Side-chain swaps in a nanobody against a DUF2750 protein

The target is a DUF2750 domain-containing protein from Streptomycetaceae.

Target sequence: MGSSFYVHADSRDGGPAWAFTRAELAAALTAHWPGASVADSVEGWAEILVEVEPGQWAELSYNLRGRAFSFEDREPWSAPLTVLHTVLRDLAPDVPVVWWPDFDAVLEPFDLAADLSAVLDAFGA

Starting nanobody, numbered sequentially rather than by an antibody scheme: QLQLVESGGGLVQAGGSMRLSCAASRNIDVFYWGWHRQAPGKQRELVAKIVFGLTSYADSVKGRFTISRDNTKNTVYLQMNSLKVEDTAVYYCAALPSSTLRFYWGQGTQVTVSS

This is the structural model for those sequences.
């Protein structure tokens, strides 16, 4: 098992939760990437597969009950981060977001307003 | 406010078994449980986790270690079988409750595997 990254709305200060549904998430994904797939799995997880560019795949999971994304800490990190940056800006642009690696377990801000390169730098890429 | 207490560590011979426990001080909704370990001179590594009911394991322990949760006692366990000398480390549990969205760590318990 490699490490995983987790992404969640920042509810620590009583902030808003994500309100989008599974259907809205799937629609946002397919609007940007028509071949995107979202498939139900065990324990309320959904598996997300997106070809962000030819030959470059993003694999993520989303837990419907917990409203959290996860993806594995493996190259290229830019693929899952591109997906999250894109869809969260569509679905919940005003909801603050945090991320953490399970290795370090320290919550860090995920700045949706920043460009993708800044987000990658925060993840330590 | 939330305290995690590990127990069950100690000395065991290679090939033996040991069960670690991590008890939370409160009945709180924890969605992420993890067991980590740190051997002398090495970086801390994730060993096993439960995230919304889904378990996963480091490759070095797959088939030998099992993480489990007692839903009545706010306790998570790590069953360690077929122990090897390289499993020697301080083992820490970590928890992320949904209500606080803040990681809590135990103080650690030493596991020593002798040949």
């Amino acid at each position: 098992m490699g490490s995983s990254f987790y992404v969640h709305a920042d509810s620590r200060d009583g902030g808003p939760a994500w309100a989008f549904t599974r259907a809205e998430l799937a629609a946002a994904l397919t609007a940007h990437w028509p071949g995107a797939s979202v498939a139900d799995s065990v324990e309320g997880w959904a598996e997300i597969l997106v070809e962000v560019e030819p030959g470059q795949w993003a694999e993520l999971s989303y837990n419907l009950r917990g409203r959290a994304f996860s993806f594995e800490d493996r190259e290229p990190w830019s693929a899952p981060l591109t997906v999250l940056h894109t869809v969260l800006r569509d679905l919940a642009p005003d909801v603050p977001v945090v991320w953490w690696p399970d290795f370090d377990a320290v919550l860090e801000p995920f700045d949706l307003a920043a460009d993708l390169s800044a987000v990658l730098d925060a993840f330590g890429a | 406010q939330l305290q995690l207490v590990e127990s069950g560590g100690g000395l065991v011979q290679a090939g033996g078994s040991m069960r670690l426990s991590c008890a939370a001080s409160r009945n709180i909704d924890v969605f992420y449980w993890g067991w980590h370990r740190q051997a002398p001179g090495k970086q801390r590594e994730l060993v096993a986790k439960i995230v919304f009911g889904l378990t996963s394991y480091a490759d070095s322990v797959k088939g030998r270690f099992t993480i489990s949760r007692d839903n009545t006692k706010n306790t998570v366990y790590l069953q360690m079988n077929s122990l090897k000398v390289e499993d020697t480390a301080v083992y820490y549990c970590a928890a992320l409750p949904s209500s606080t969205l803040r990681f809590y760590w135990g103080q650690g318990t030493q596991v020593t595997v002798s040949s």

Every structure and outcome here is computed, and none has been confirmed by experiment.

How does the Y32F mutant stack up against the starting design on predicted binding?

Prediction: Ahead of it, so it becomes the current lead. This CDR1 ring still touches target Y6 and D102 and now reaches W100, although binder Y57 loses a backbone hydrogen bond to target M1. Dropping the hydroxyl probably suits the aromatic surroundings.

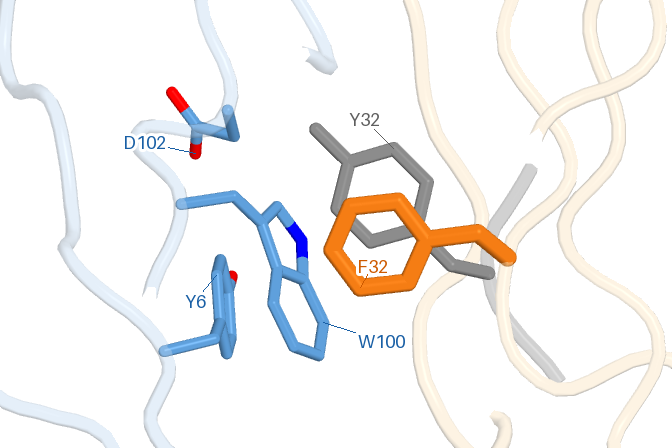
Y32F beside target Y6, W100 and D102, with the old side chain gray, the new one orange and target residues blue. Here and below, any dashes link polar atoms that lie close in one sampled model; the discussion ignores those that don't recur across predictions.

Is predicted binding preserved, improved, or reduced following L101V?

Prediction: Reduced, and leucine stays. In CDR3, L101 rests against target H8 and L107. Valine keeps both, adding W100 and a backbone hydrogen bond to S11, but binder F32 leaves target Y6. The shorter side chain may need the binder to shift.

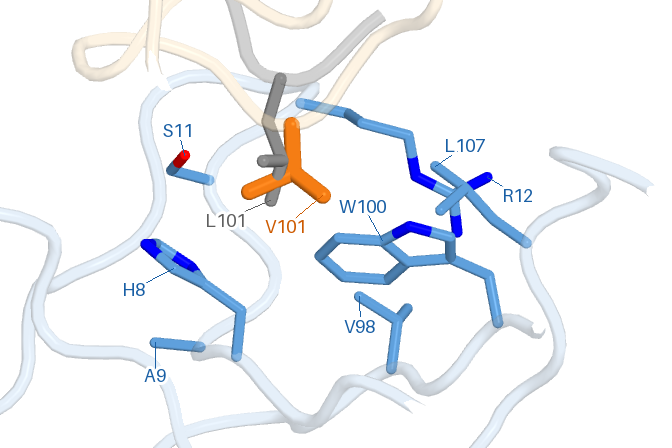
L101V with target H8, S11, W100 and L107.

If the binder carried L101D, would its predicted binding get stronger?

Prediction: No, it would weaken instead. Aspartate touches target R12 in place of H8 and L107. A short, charged side chain seems a poor substitute for leucine's nonpolar surface, even beside an arginine.

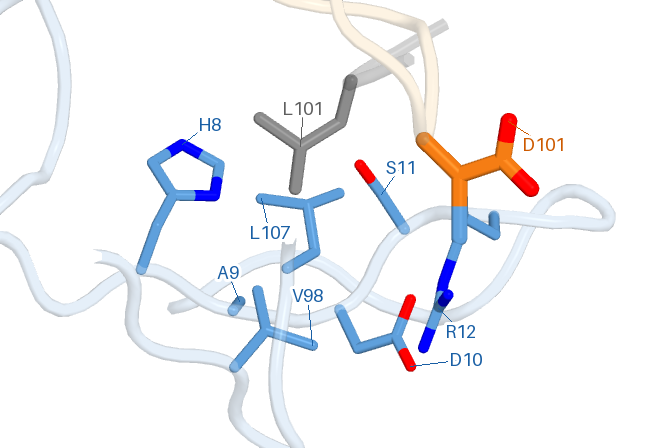
L101D with target H8, R12 and L107.

How does the F31E/W33M mutant compare with the current lead on predicted binding?

Prediction: Ahead of it, and both CDR1 swaps carry forward. F31 lies against target H8 and G66, whereas E31 forms a salt bridge with R65. Position 33 goes from no steady contact to grazing target F103. The charge pair plausibly helps, but the two swaps' contributions cannot be separated.

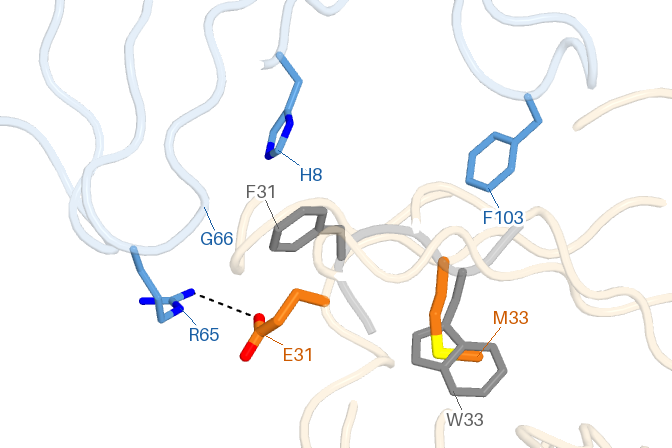
F31E/W33M with target H8, R65, G66 and F103.

Does E31I/S56D preserve, improve, or reduce predicted binding?

Prediction: It reduces it sharply. I31 trades the salt bridge with target R65 for contact with W100, while position 56 in CDR2 touches target M1 either way. Binder F32 also loses target Y6, W100 and F103. These CDR1 losses may explain the drop, though neither swap is tested alone.

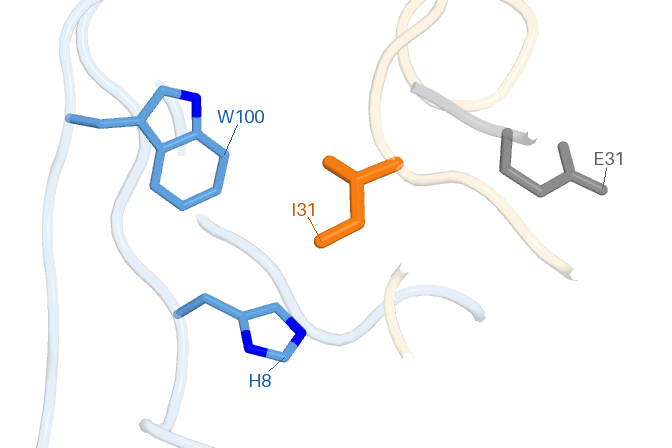
E31I near target H8 and W100, with the old binder laid onto the new pose.

Would L54R make predicted binding stronger?

Prediction: Yes, and this mutant becomes the current lead. In CDR2, leucine touches only target W45. Arginine keeps that contact and adds a salt bridge to E47 and hydrogen bonds to S61 and S70. Its long stem apparently does leucine's job while its charged tip reaches the polar residues beyond.

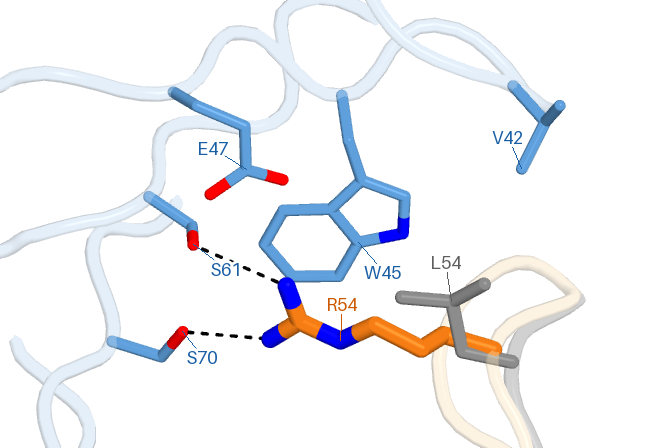
L54R with target W45, E47, S61 and S70.

Where does the F52M mutant stand against the current lead on predicted binding?

Prediction: Behind it. At this CDR2 position, methionine retains target W45, N63 and G66 but loses R65. Hydrogen bonds from binder V51 to target W45 and from binder R54 to target S70 also disappear. The phenyl ring may brace the loop better than a flexible chain.

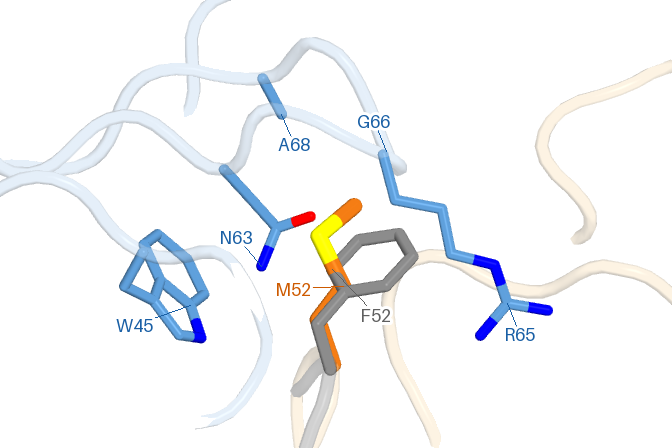
F52M with target W45, N63, R65 and G66.

Is predicted binding preserved, improved, or reduced after G34D?

Prediction: Reduced. G34 in CDR1 grazes target F103, while aspartate grazes D102, and binder F32 and L46 both lose target F103. The added side chain probably crowds this patch, and it brings like charges together.

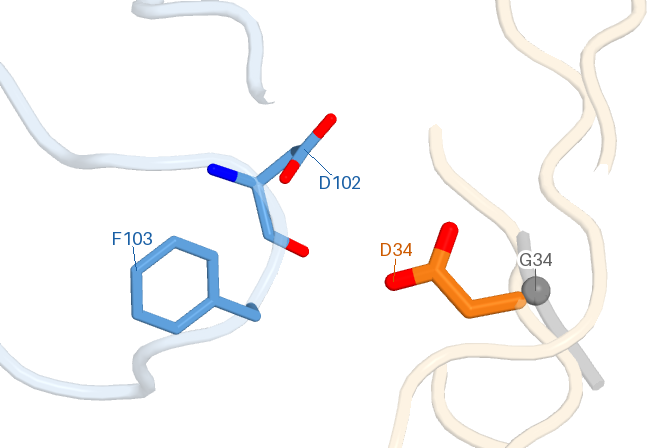
G34D with target D102 and F103.

If the binder carried G53Y, would it be expected to bind more tightly?

Prediction: No, it would bind more weakly. Tyrosine turns a glancing CDR2 contact with target E43 into a fuller one. Despite gains elsewhere, binder V51 and R54 lose their hydrogen bonds to target W45 and S70, respectively. Glycine may allow a loop shape that larger residues disturb.

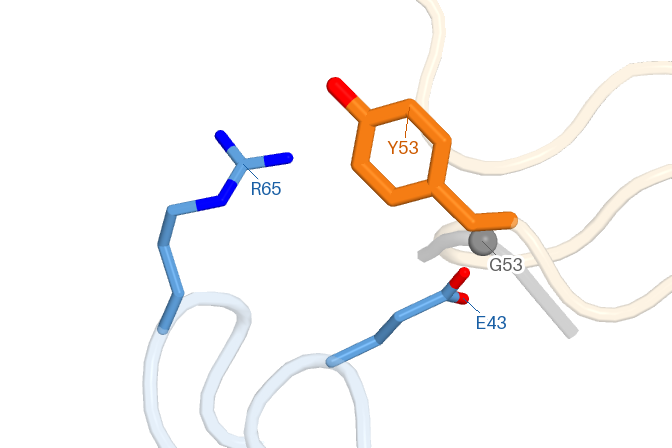
G53Y with target E43 and R65.

How does the A94W mutant stack up against the current lead on predicted binding?

Prediction: Behind it. A94, at the base of CDR3, sits against target F103. Tryptophan finds no steady partner, and binder framework residues H36 and L46 lose that same target ring. The space likely fits a methyl group better than an indole.

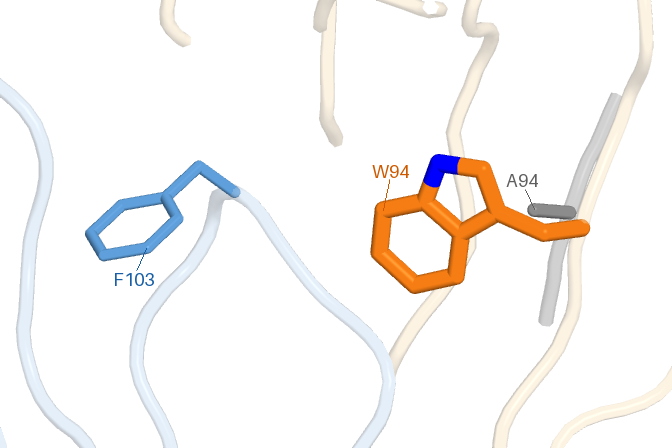
A94W with target F103.

Is predicted binding preserved, improved, or reduced following F52H?

Prediction: Greatly reduced. Like methionine, histidine keeps target W45, N63 and G66 but loses R65. Binder D29 replaces E31 in the salt bridge to R65, and binder F32 loses target Y6 and F103. A ring alone appears insufficient, suggesting that phenylalanine's size and nonpolar face matter.

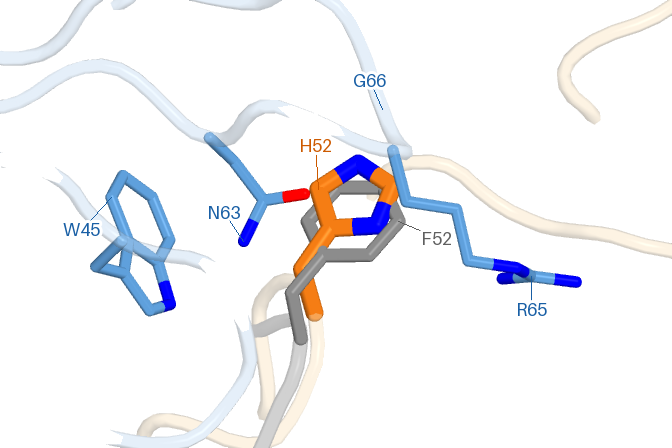
F52H with target W45, N63, R65 and G66.

Would G53N strengthen predicted binding?

Prediction: No, it would weaken it. Asparagine meets target E43 more fully than glycine does and hydrogen-bonds to W45, but binder F32 and H36 lose target F103. As with tyrosine, a local gain seems to cost a good fit elsewhere.

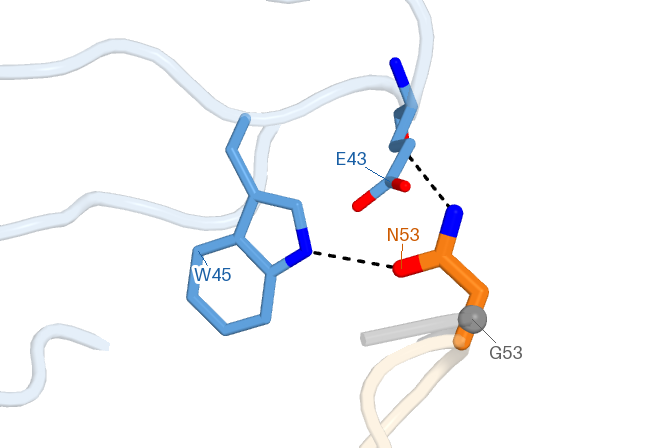
G53N with target E43 and W45.

How does the P97D mutant fare against the current lead on predicted binding?

Prediction: Far ahead, and it takes over as the current lead. Neither residue at this CDR3 position makes steady contact with the target. Binder F52 gains a backbone hydrogen bond to target R65, while binder S98 loses one to target S11. The contacts do not explain so large a gain, though replacing proline might let the loop settle differently.

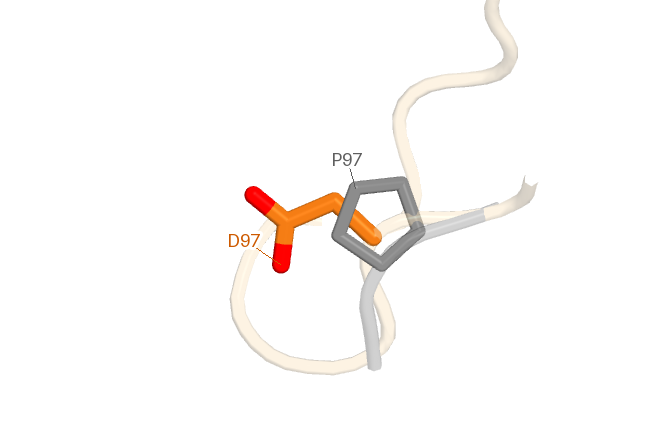
P97D, with no target residue close enough to be drawn.

Does L101V/F103Y preserve, improve, or reduce predicted binding?

Prediction: It reduces it greatly. In CDR3, V101 gives up target D10 and R12 and gains W100. Binder Y103 keeps target W100 and A105 but loses target F103, D104 and L107. The hydroxyl may fit poorly here, but L101V is itself unfavorable in an earlier lead, so tyrosine cannot take all the blame.

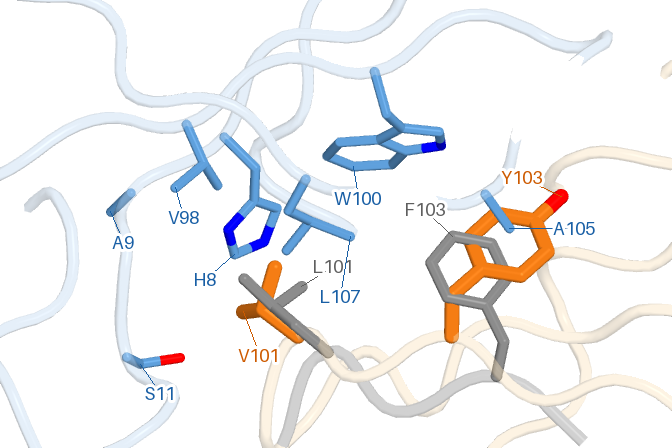
L101V/F103Y with target H8, W100, A105 and L107.

If the binder carried S99G, would its predicted binding get stronger?

Prediction: No, it would stay about the same, and the swap is not kept. S99 in CDR3 only brushes target S11, and glycine makes a backbone hydrogen bond to it. The serine side chain seems to contribute little.

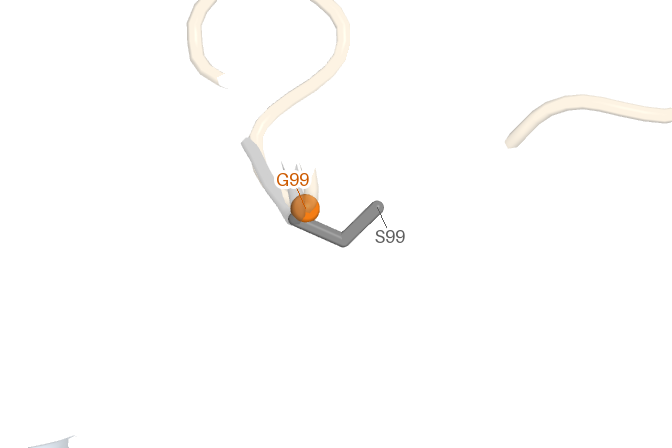
S99G, with no target residue near enough to be shown.

How does the L101T mutant compare with the current lead on predicted binding?

Prediction: Far behind it. Threonine keeps target L107 and hydrogen-bonds to the backbone of S11, but loses H8, D10 and R12. Together with valine and aspartate, it suggests that this site favors leucine's combination of reach and nonpolar bulk.

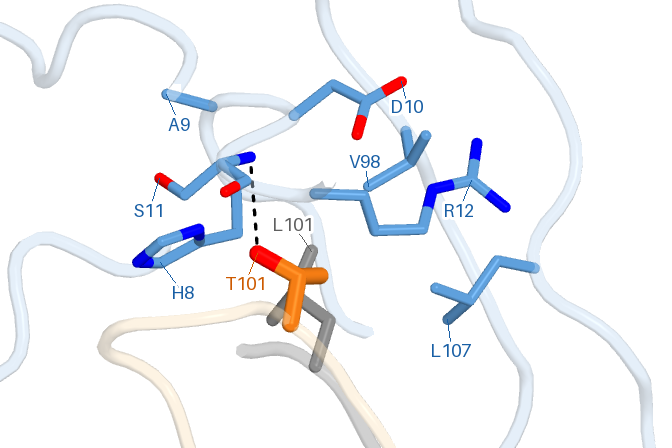
L101T with target H8, D10, S11, R12 and L107.

Is predicted binding preserved, improved, or reduced after G34W?

Prediction: Greatly reduced. Tryptophan presses against target D102 and hydrogen-bonds to it, but binder F32, L46 and K49 all lose target F103, the ring that glycine grazes. As with aspartate, filling this space probably dislodges that ring, and new hydrogen bonds do not compensate.

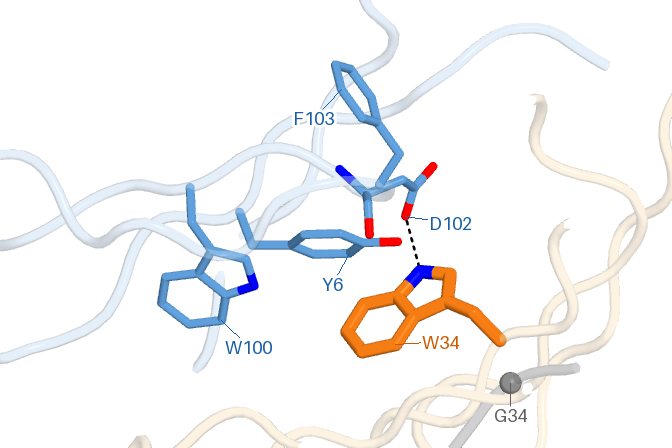
G34W with target Y6, W100, D102 and F103.

Would a binder carrying T100H be expected to bind more strongly?

Prediction: No, binding would hardly change, so threonine stays. This CDR3 residue skims target R12, and histidine skims both S11 and R12. The position is probably too peripheral for the swap to matter.

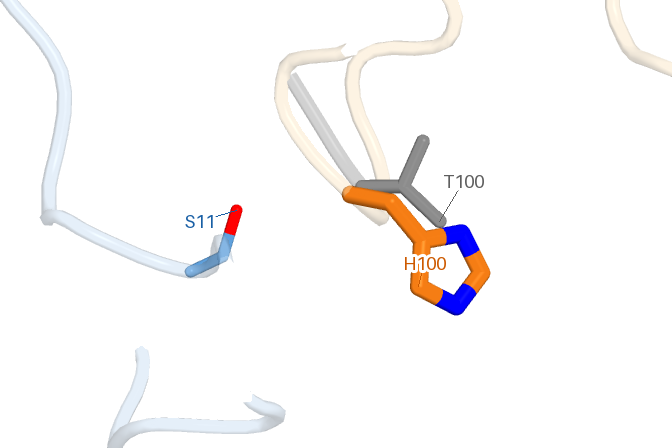
T100H with target S11.

How does the L96M mutant stack up against the current lead on predicted binding?

Prediction: Roughly level, leaving the current lead in place. Either side chain at this CDR3 position lies against target W100, although with methionine binder F103 loses target L107. Similar nonpolar bulk appears to serve about equally well.

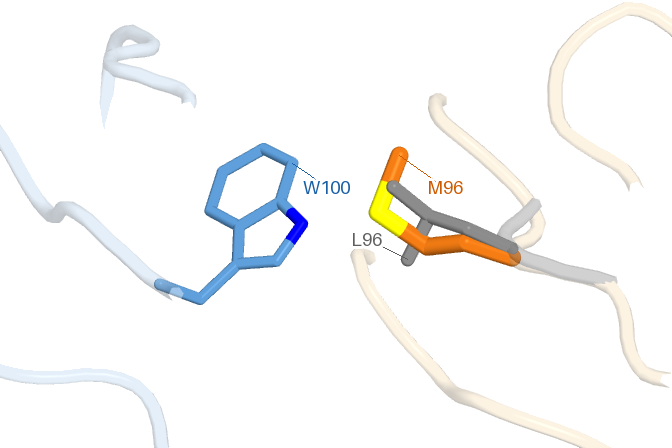
L96M with target W100.

The best design overall carries F31E/Y32F/W33M/L54R/P97D. It is predicted to bind far better than the starting nanobody, and its interface is modelled with confidence.

Final sequence: QLQLVESGGGLVQAGGSMRLSCAASRNIDVEFMGWHRQAPGKQRELVAKIVFGRTSYADSVKGRFTISRDNTKNTVYLQMNSLKVEDTAVYYCAALDSSTLRFYWGQGTQVTVSS

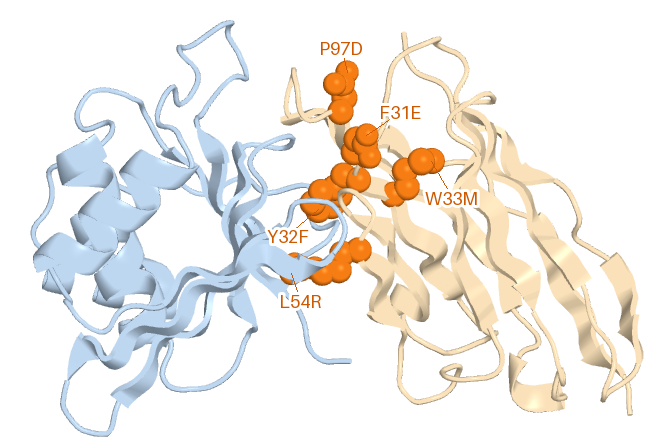
The whole final complex, with the target pale blue, the binder pale orange and the side chains that differ from the start as orange spheres.

The predictions favor a binder that covers the target's exposed aromatic residues with well-fitted nonpolar side chains. Binder F32 spans target Y6, W100 and F103, while binder H36, L46 and A94 also gather around target F103. In CDR3, leucine or methionine at 96 and phenylalanine at 103 meet target W100, and leucine at 101 reaches from target H8 to L107. In CDR2, V51 and the phenyl ring at 52 lie against target W45.

Around those contacts, the favored design pairs opposite charges: binder R54 with target E47, binder K49 with target D102, and binder E31, introduced together with M33, with target R65. Only R54 among these is tested alone. Aspartate is also strongly favored over proline at binder position 97, despite making no steady contact.

The predictions argue against replacing the binder's glycines at 34 and 53, putting a bulky residue at 94, shortening L101, or exchanging F52 for methionine or histidine. Several of these swaps make new contacts while existing ones are lost, so the safer choices are those expected to leave the fit around target F103 and W45 intact.